Student: The target is a tetratricopeptide repeat protein from Clostridium: MFDNYISIGRNFMTEKNYLKALKFFKKAYECKDGKEDIDLILDLAFLYDKIAHFDLAEKMYRRVLELDDTNAIAYYGLGIIYDDDEMYEEAIEYYKKAIENDNKYEKAYFFLANAYDELGNKKEAIKNYKEVLKLNPKDLWANANLGCIYDELEDTKLAL

The starting binder is a nanobody, numbered sequentially along its chain: QVQLQESGGGLVQAGGSLRLSCAASGTVAFIDSMGWYRQAPGKEREFVATILGRRVKIYADSVKGRFTISRDNAKNTVYLQMNSLKPEDTAVYYCAVGLDFSEIADYWGQGTQVTVSS

The predicted pose of the binder on its target:
């Protein structure tokens, strides 16, 4: 039963049928070993975040870190939750931990850069958008934001 | 299973303004991005602006400072306020919705024509 619910839920995740994925992952979670399966807990945390159950999503990401304190996905997920609350300093620390545990985590670099930009730290924002572009040179959004930062800096320079 | 209803296009003189709207309905809880692309005659579709999640706004460099994107979360509606319009802004504008932070949209609107006359 557990393995079957996981397999069905994973298939729905691949199809982006998140409502059905959530249904089967909740069934798997109630099975004997479900509350200790890291990948299942990560999928539930992701899905709960998407339906705005933020407290439960945060609790589940933190449960993952109790089981595995090197989990980059859990750190990234906590970063997103705090970022959405405009708690940028906390979000930055979580994104950095995600990168420490996976230095190719493209999305962690992207949102780290954006959080630095929100705080006015253009130097760190540029640095981290460039890390996104090392991993994906054609990233539309990183290129757009980096261009906007450079234009802001050039405008400031011209105004002096 | 997201449906998109666009509105707000039309004809305007250069220097004028328009406000585009795109309302999403259906399975809206899973929307991670809402934004706008445009396609002028004989050109490829190009990025205009998007909101990632609830608040991260991204603009194409060509529209930054003239266009403002906003989102009404209660209505699942994204807006594009287009000011200081130029003839080169003439295009069909498409609403684009993503179910994750991917640049590949999962749903597209039918498009609304914006025509800026000199």
């Amino acid at each position: 039963m557990f393995d079957n619910y996981i397999s069905i839920g994973r298939n729905f995740m691949t199809e982006k049928n998140y409502l059905k994925a959530l249904k089967f992952f909740k069934k798997a979670y109630e099975c004997k070993d479900g509350k200790e399966d890291i990948d299942l807990i990560l999928d539930l945390a992701f899905l709960y975040d998407k339906i705005a159950h933020f407290d439960l999503a945060e609790k589940m990401y933190r449960r993952v870190l109790e089981l595995d304190d090197t989990n980059a996905i859990a750190y990234y997920g906590l970063g997103i939750i705090y970022d959405d609350d405009e708690m940028y300093e906390e979000a930055i620390e979580y994104y950095k931990k995600a990168i420490e545990n996976d230095n190719k985590y493209e999305k962690a670099y992207f949102f780290l850069a954006n959080a630095y930009d929100e705080l006015g730290n253009k130097k760190e924002a540029i640095k981290n958008y460039k890390e996104v572009l090392k991993l994906n040179p054609k990233d539309l959004w990183a290129n757009a934001n980096l261009g906007c930062i450079y234009d802001e800096l050039e405008d400031t320079k011209l105004a002096l | 299973q997201v449906q998109l209803q666009e509105s707000g296009g039309g004809l305007v003189q250069a220097g004028g303004s328009l406000r585009l709207s795109c309302a999403a309905s259906g399975t809206v809880a899973f929307i991670d991005s809402m934004g706008w692309y445009r396609q002028a005659p004989g050109k490829e579709r190009e990025f205009v602006a998007t909101i990632l999640g609830r608040r991260v706004k991204i603009y194409a460099d060509s529209v930054k400072g003239r266009f403002t994107i906003s989102r009404d979360n209660a209505k699942n509606t994204v807006y594009l306020q287009m000011n200081s319009l130029k003839p080169e802004d003439t295009a069909v504008y498409y609403c684009a919705v993503g179910l994750d932070f991917s640049e590949i949209a999962d749903y597209w609107g039918q498009g609304t024509q914006v025509t800026v006359s000199s």

Where do they meet?

Tutor: Mostly on the target's helices. The binder's CDR2 covers target aromatics F110, F111 and W141 and reaches acidic D83, while CDR1 and CDR3 meet target lysines K16 and K50. All structures and outcomes here are computed, not measured. Each mutant is compared with the reference, the best design so far.

Student: Binder Y59, in CDR2, only grazes target A144 and C148. What does Y59->M do?

Tutor: It is predicted to be tolerated, with no advantage, so the reference stays. Methionine remains just as peripheral.

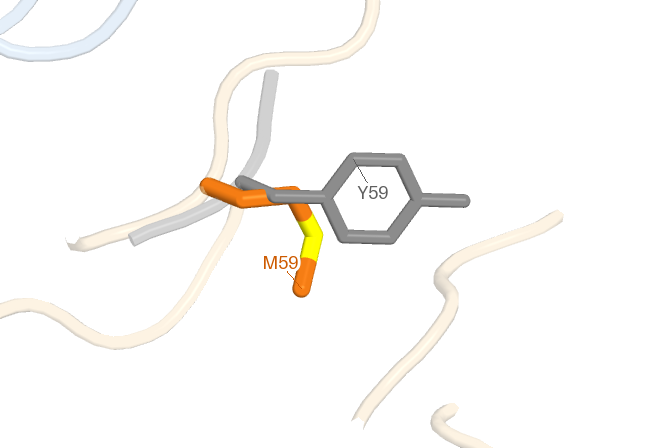
Y59->M, with the old side chain gray and the new one orange; target residues, otherwise blue, are too distant to appear. Only one of the repeated predictions is pictured each time, with dashes for its possible hydrogen bonds; a bond that most other predictions lack is treated as absent in the text.

Student: What about Y59->L with R55->Y? Binder R55 forms salt bridges with target D83 and E118 and rests against E86 and Y88.

Tutor: The prediction is essentially unchanged, and neither is kept. Leucine barely reaches the target, while tyrosine keeps arginine's neighbors and hydrogen-bonds to target D83, perhaps offsetting the lost salt bridges.

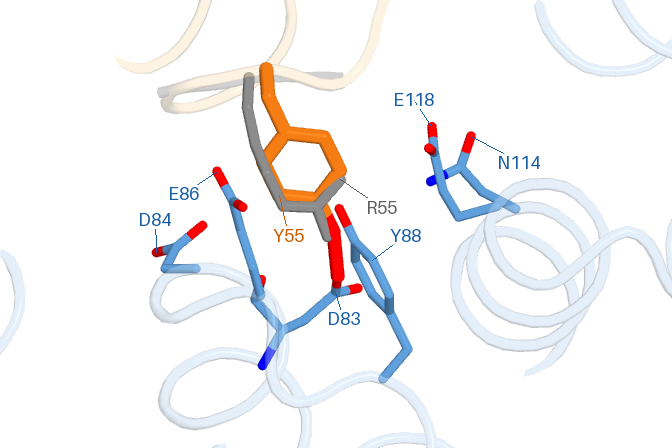
R55->Y among target D83, E86, Y88 and E118.

Student: Binder I58, in CDR2, lies against target F110, W141 and N145. How does I58->T fare?

Tutor: It brings a large predicted loss. No reliable pose emerges, so I can only infer that small, polar threonine covers those rings poorly.

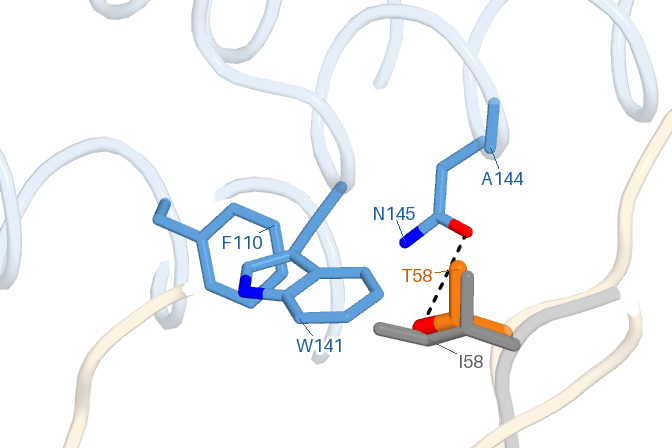
I58->T beside target F110, W141 and N145.

Student: Binder G53, also in CDR2, has no consistent target contact. What happens with G53->R?

Tutor: That is a predicted gain, and it becomes the reference. Arginine forms salt bridges with target D49 and D84 and leans on I80, while CDR1 rearranges its contacts. Pairing a positive charge with those acids probably explains the benefit.

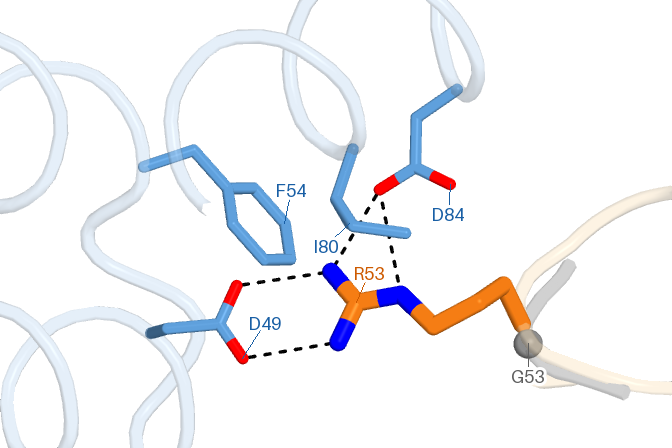
G53->R with target D49, F54, I80 and D84.

Student: Binder L52 sits against target F110, F111 and W141, and S102, in CDR3, skims W141. What of L52->T with S102->K?

Tutor: The pair is predicted to be severely damaging, and no dependable pose remains. Losing leucine's hydrophobic contact is a plausible cause, but the lysine could also contribute.

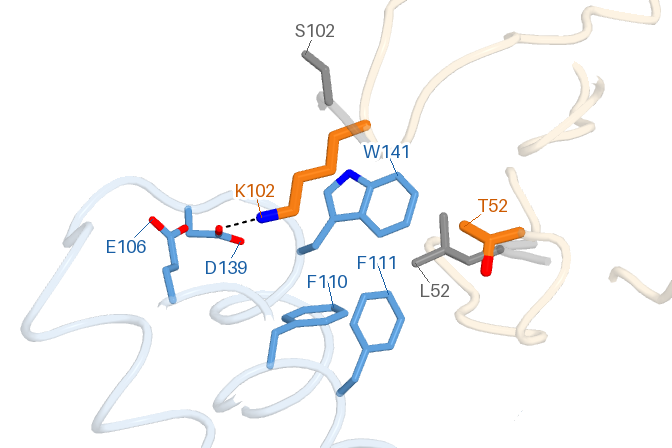
L52->T and S102->K near target F110, F111, D139 and W141.

Student: Binder E103, in CDR3, touches target D139, L140 and W141, hydrogen-bonding to the backbone of the latter two. And E103->N?

Tutor: It is predicted to be advantageous and joins G53->R in the reference. Asparagine makes no lasting target contact, so relieving repulsion from acidic D139 seems to outweigh the lost hydrogen bonds.

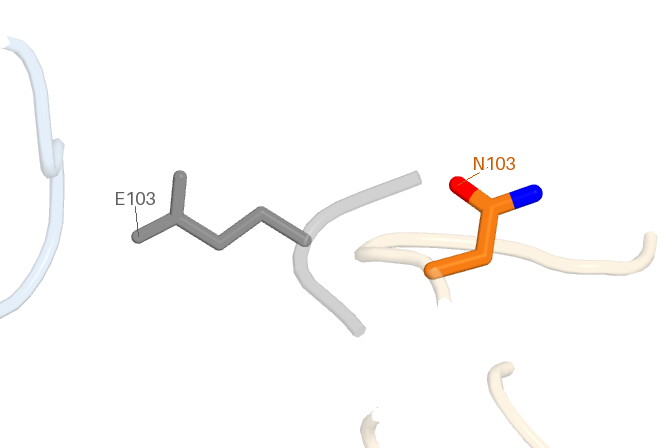
E103->N, with the old binder overlaid on the new pose.

Student: Binder V56 contacts target F111 and N114, while G98, in CDR3, has no regular target partner. How do V56->I and G98->A do together?

Tutor: They give a predicted gain, and both are carried forward. Isoleucine keeps valine's partners, alanine stays off the target, and binder F101 now reaches target W141. Fuller packing or a steadier CDR3 could be responsible, but their effects cannot be separated.

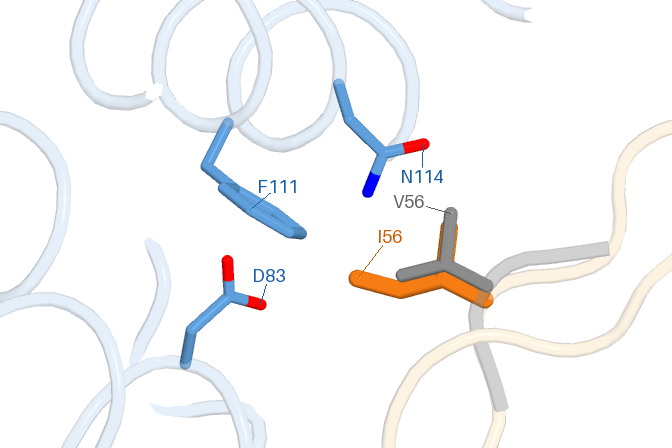
V56->I beside target D83, F111 and N114.

Student: Binder S33, in CDR1, just brushes target W141. What follows from S33->F?

Tutor: A predicted loss. Phenylalanine settles against W141, but binder I104 loses its contact there, suggesting that the new ring displaces useful packing.

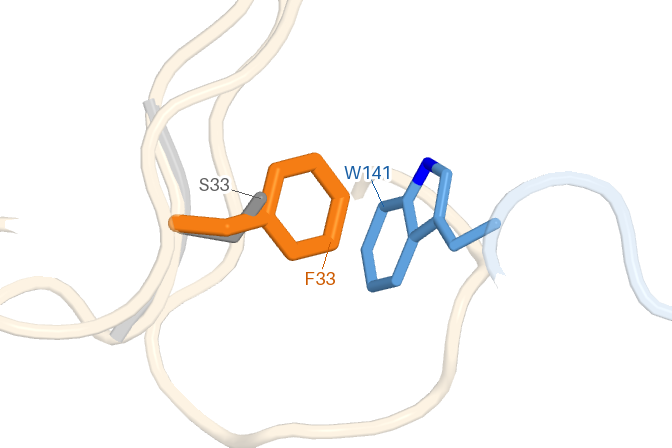
S33->F next to target W141.

Student: Back at binder Y59, on the fringe of target A144 and C148, what does Y59->D do?

Tutor: This replacement is predicted to be damaging. Aspartate's own contacts stay marginal and don't explain why. Elsewhere, binder F101 gains a hydrogen bond to target K107, but both F101 and I104 leave target W141.

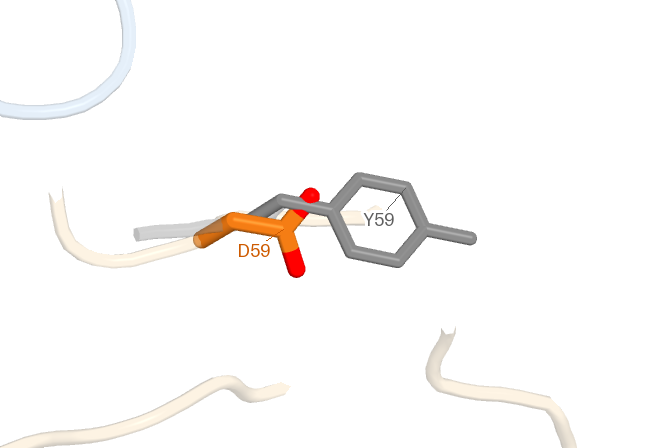
Y59->D, with no target residue near enough to draw.

Student: Binder D100, in CDR3, pairs with target K16 and touches F46. Suppose D100->L accompanies L52->W, at the leucine on the three aromatics?

Tutor: The predicted loss is large. L100 keeps target F46 but lacks the salt bridge, and W52 retains only target F111. Tryptophan may be too bulky, though either replacement could be responsible.

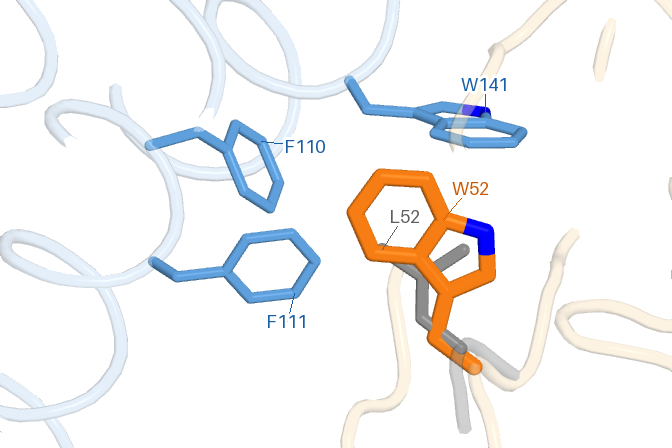
L52->W with target F110, F111 and W141.

Student: And L52->Y at that same patch, together with V28->I, where CDR1 touches target L19?

Tutor: That mutant is predicted to be strongly damaging. I28 still meets L19, but Y52 holds only target W141, and binder R53 slips off target I80. Poor fit of the tyrosine seems likelier, although it isn't isolated.

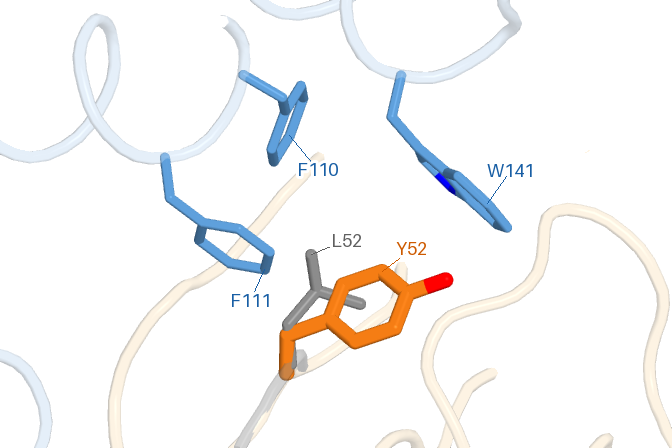
L52->Y with target F110, F111 and W141.

Student: Binder F101, in CDR3, rests on target K107, F111 and W141. What about F101->L?

Tutor: It is predicted to be tolerated, leaving the reference as it is. Leucine gives up W141, keeps F111 and hydrogen-bonds through its backbone to K107. A ring appears dispensable here.

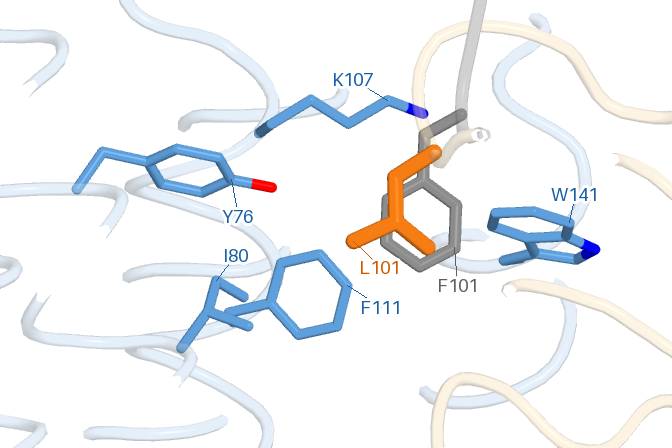
F101->L among target K107, F111 and W141.

Student: Binder I58 still meets target F110, W141 and N145. How does I58->W compare?

Tutor: It produces a large predicted loss. Tryptophan keeps those partners and even hydrogen-bonds to N145, but binder L52 and I104 lose target W141. Its bulk probably disturbs the surrounding fit.

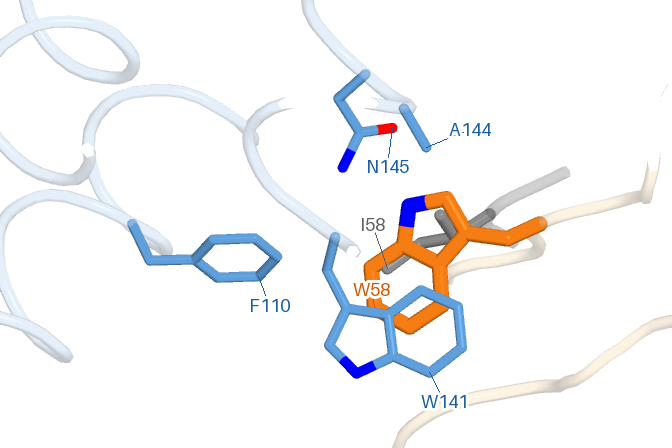
I58->W beside target F110, W141 and N145.

Student: Binder I56 lies against target F111 and N114. What does I56->G give?

Tutor: A steep predicted loss. Both contacts vanish, as do several elsewhere. Removing the side chain likely leaves a gap and may loosen CDR2.

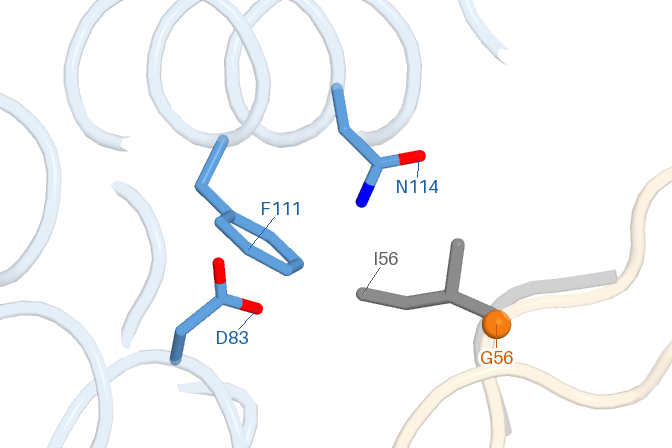
I56->G near target D83, F111 and N114.

Student: What if I56->P at that spot comes with R55->T? Binder R55 now forms a salt bridge with target E86.

Tutor: Together they are predicted to be highly damaging. Proline keeps target F111 and N114, and threonine hydrogen-bonds to target D83 and touches Y88. However, the E86 bridge goes, along with one from binder R54 to target D85. Lost charge pairing or proline's backbone constraint could be the cause.

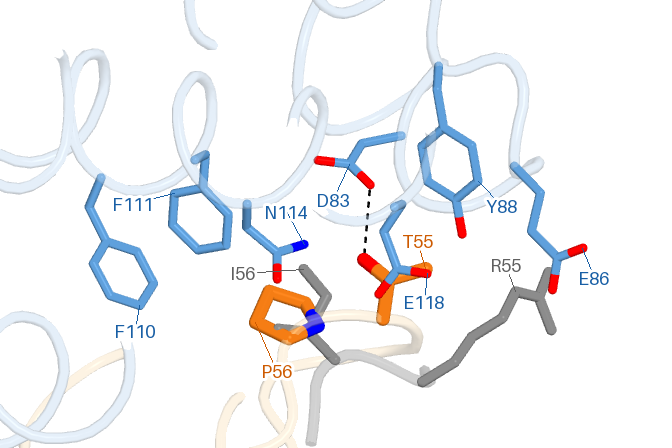
R55->T and I56->P among target D83, E86, Y88, F111 and N114.

Student: Binder A29, in CDR1, touches target Y18. How does A29->I fare with D100->L, at the aspartate contacting target K16 and F46?

Tutor: The result is a predicted loss. I29 adds contact with target K50, while L100 keeps only F46. The missing K16 salt bridge may matter, but this pair cannot establish that.

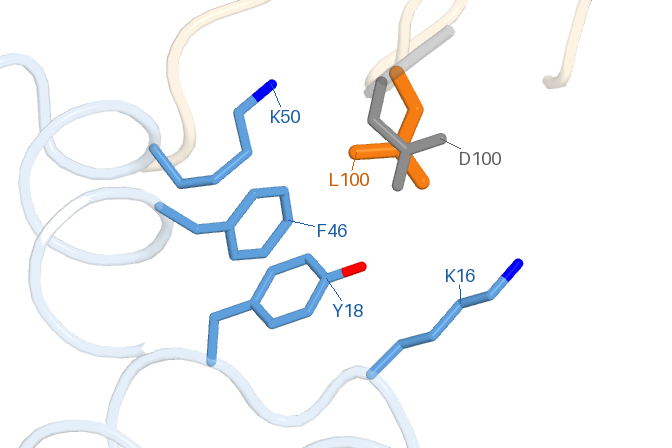
D100->L with target K16, Y18, F46 and K50.

Student: Binder R54, in CDR2, touches target F54 and D84 and pairs with D85. What about R54->H plus D100->W at that same aspartate?

Tutor: A large predicted loss follows. Histidine hardly reaches target D84. Tryptophan contacts target F46 and hydrogen-bonds to Y18, but the salt bridges to target D85 and K16 disappear, as does binder D32's bridge to target K50. The new packing probably cannot repay those losses.

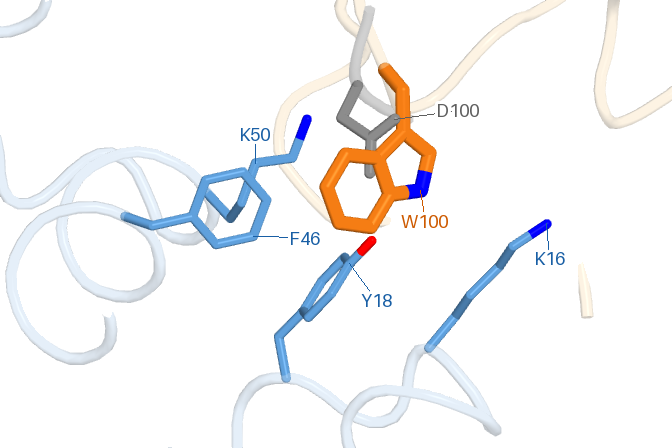
D100->W with target K16, Y18, F46 and K50.

Student: Which design comes out best overall?

Tutor: The one carrying G53->R, V56->I, G98->A and E103->N, a large predicted gain over the start, with a confidently modelled interface: QVQLQESGGGLVQAGGSLRLSCAASGTVAFIDSMGWYRQAPGKEREFVATILRRRIKIYADSVKGRFTISRDNAKNTVYLQMNSLKPEDTAVYYCAVALDFSNIADYWGQGTQVTVSS

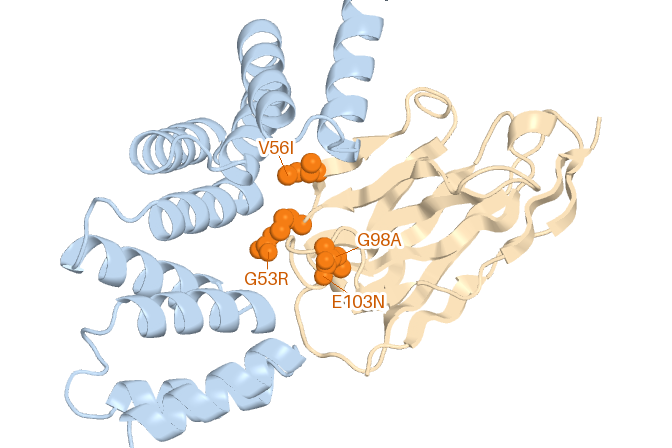
The final complex, with the target pale blue, the binder pale orange and side chains that differ from the start as orange spheres.

Student: So what does this target want from a binder?

Tutor: The predictions favor medium-sized aliphatic side chains at binder positions 52, 56 and 58, covering target F110, F111 and W141, with phenylalanine or leucine at binder 101. They favor arginines at binder 53 to 55 facing target D49, D84, D85 and E86, although only R53 is isolated as a gain and tyrosine is tolerated at 55 in the starting design. At binder 103, near target D139, neutral asparagine is preferred to glutamate. Binder D100 seems worth keeping opposite target K16, though that evidence comes from paired replacements.

In the binder, they argue against threonine or large aromatics at 58 and probably 52, glycine at 56, phenylalanine at 33 and aspartate at the otherwise permissive 59. Added bulk seems unhelpful when it disrupts existing packing around target W141.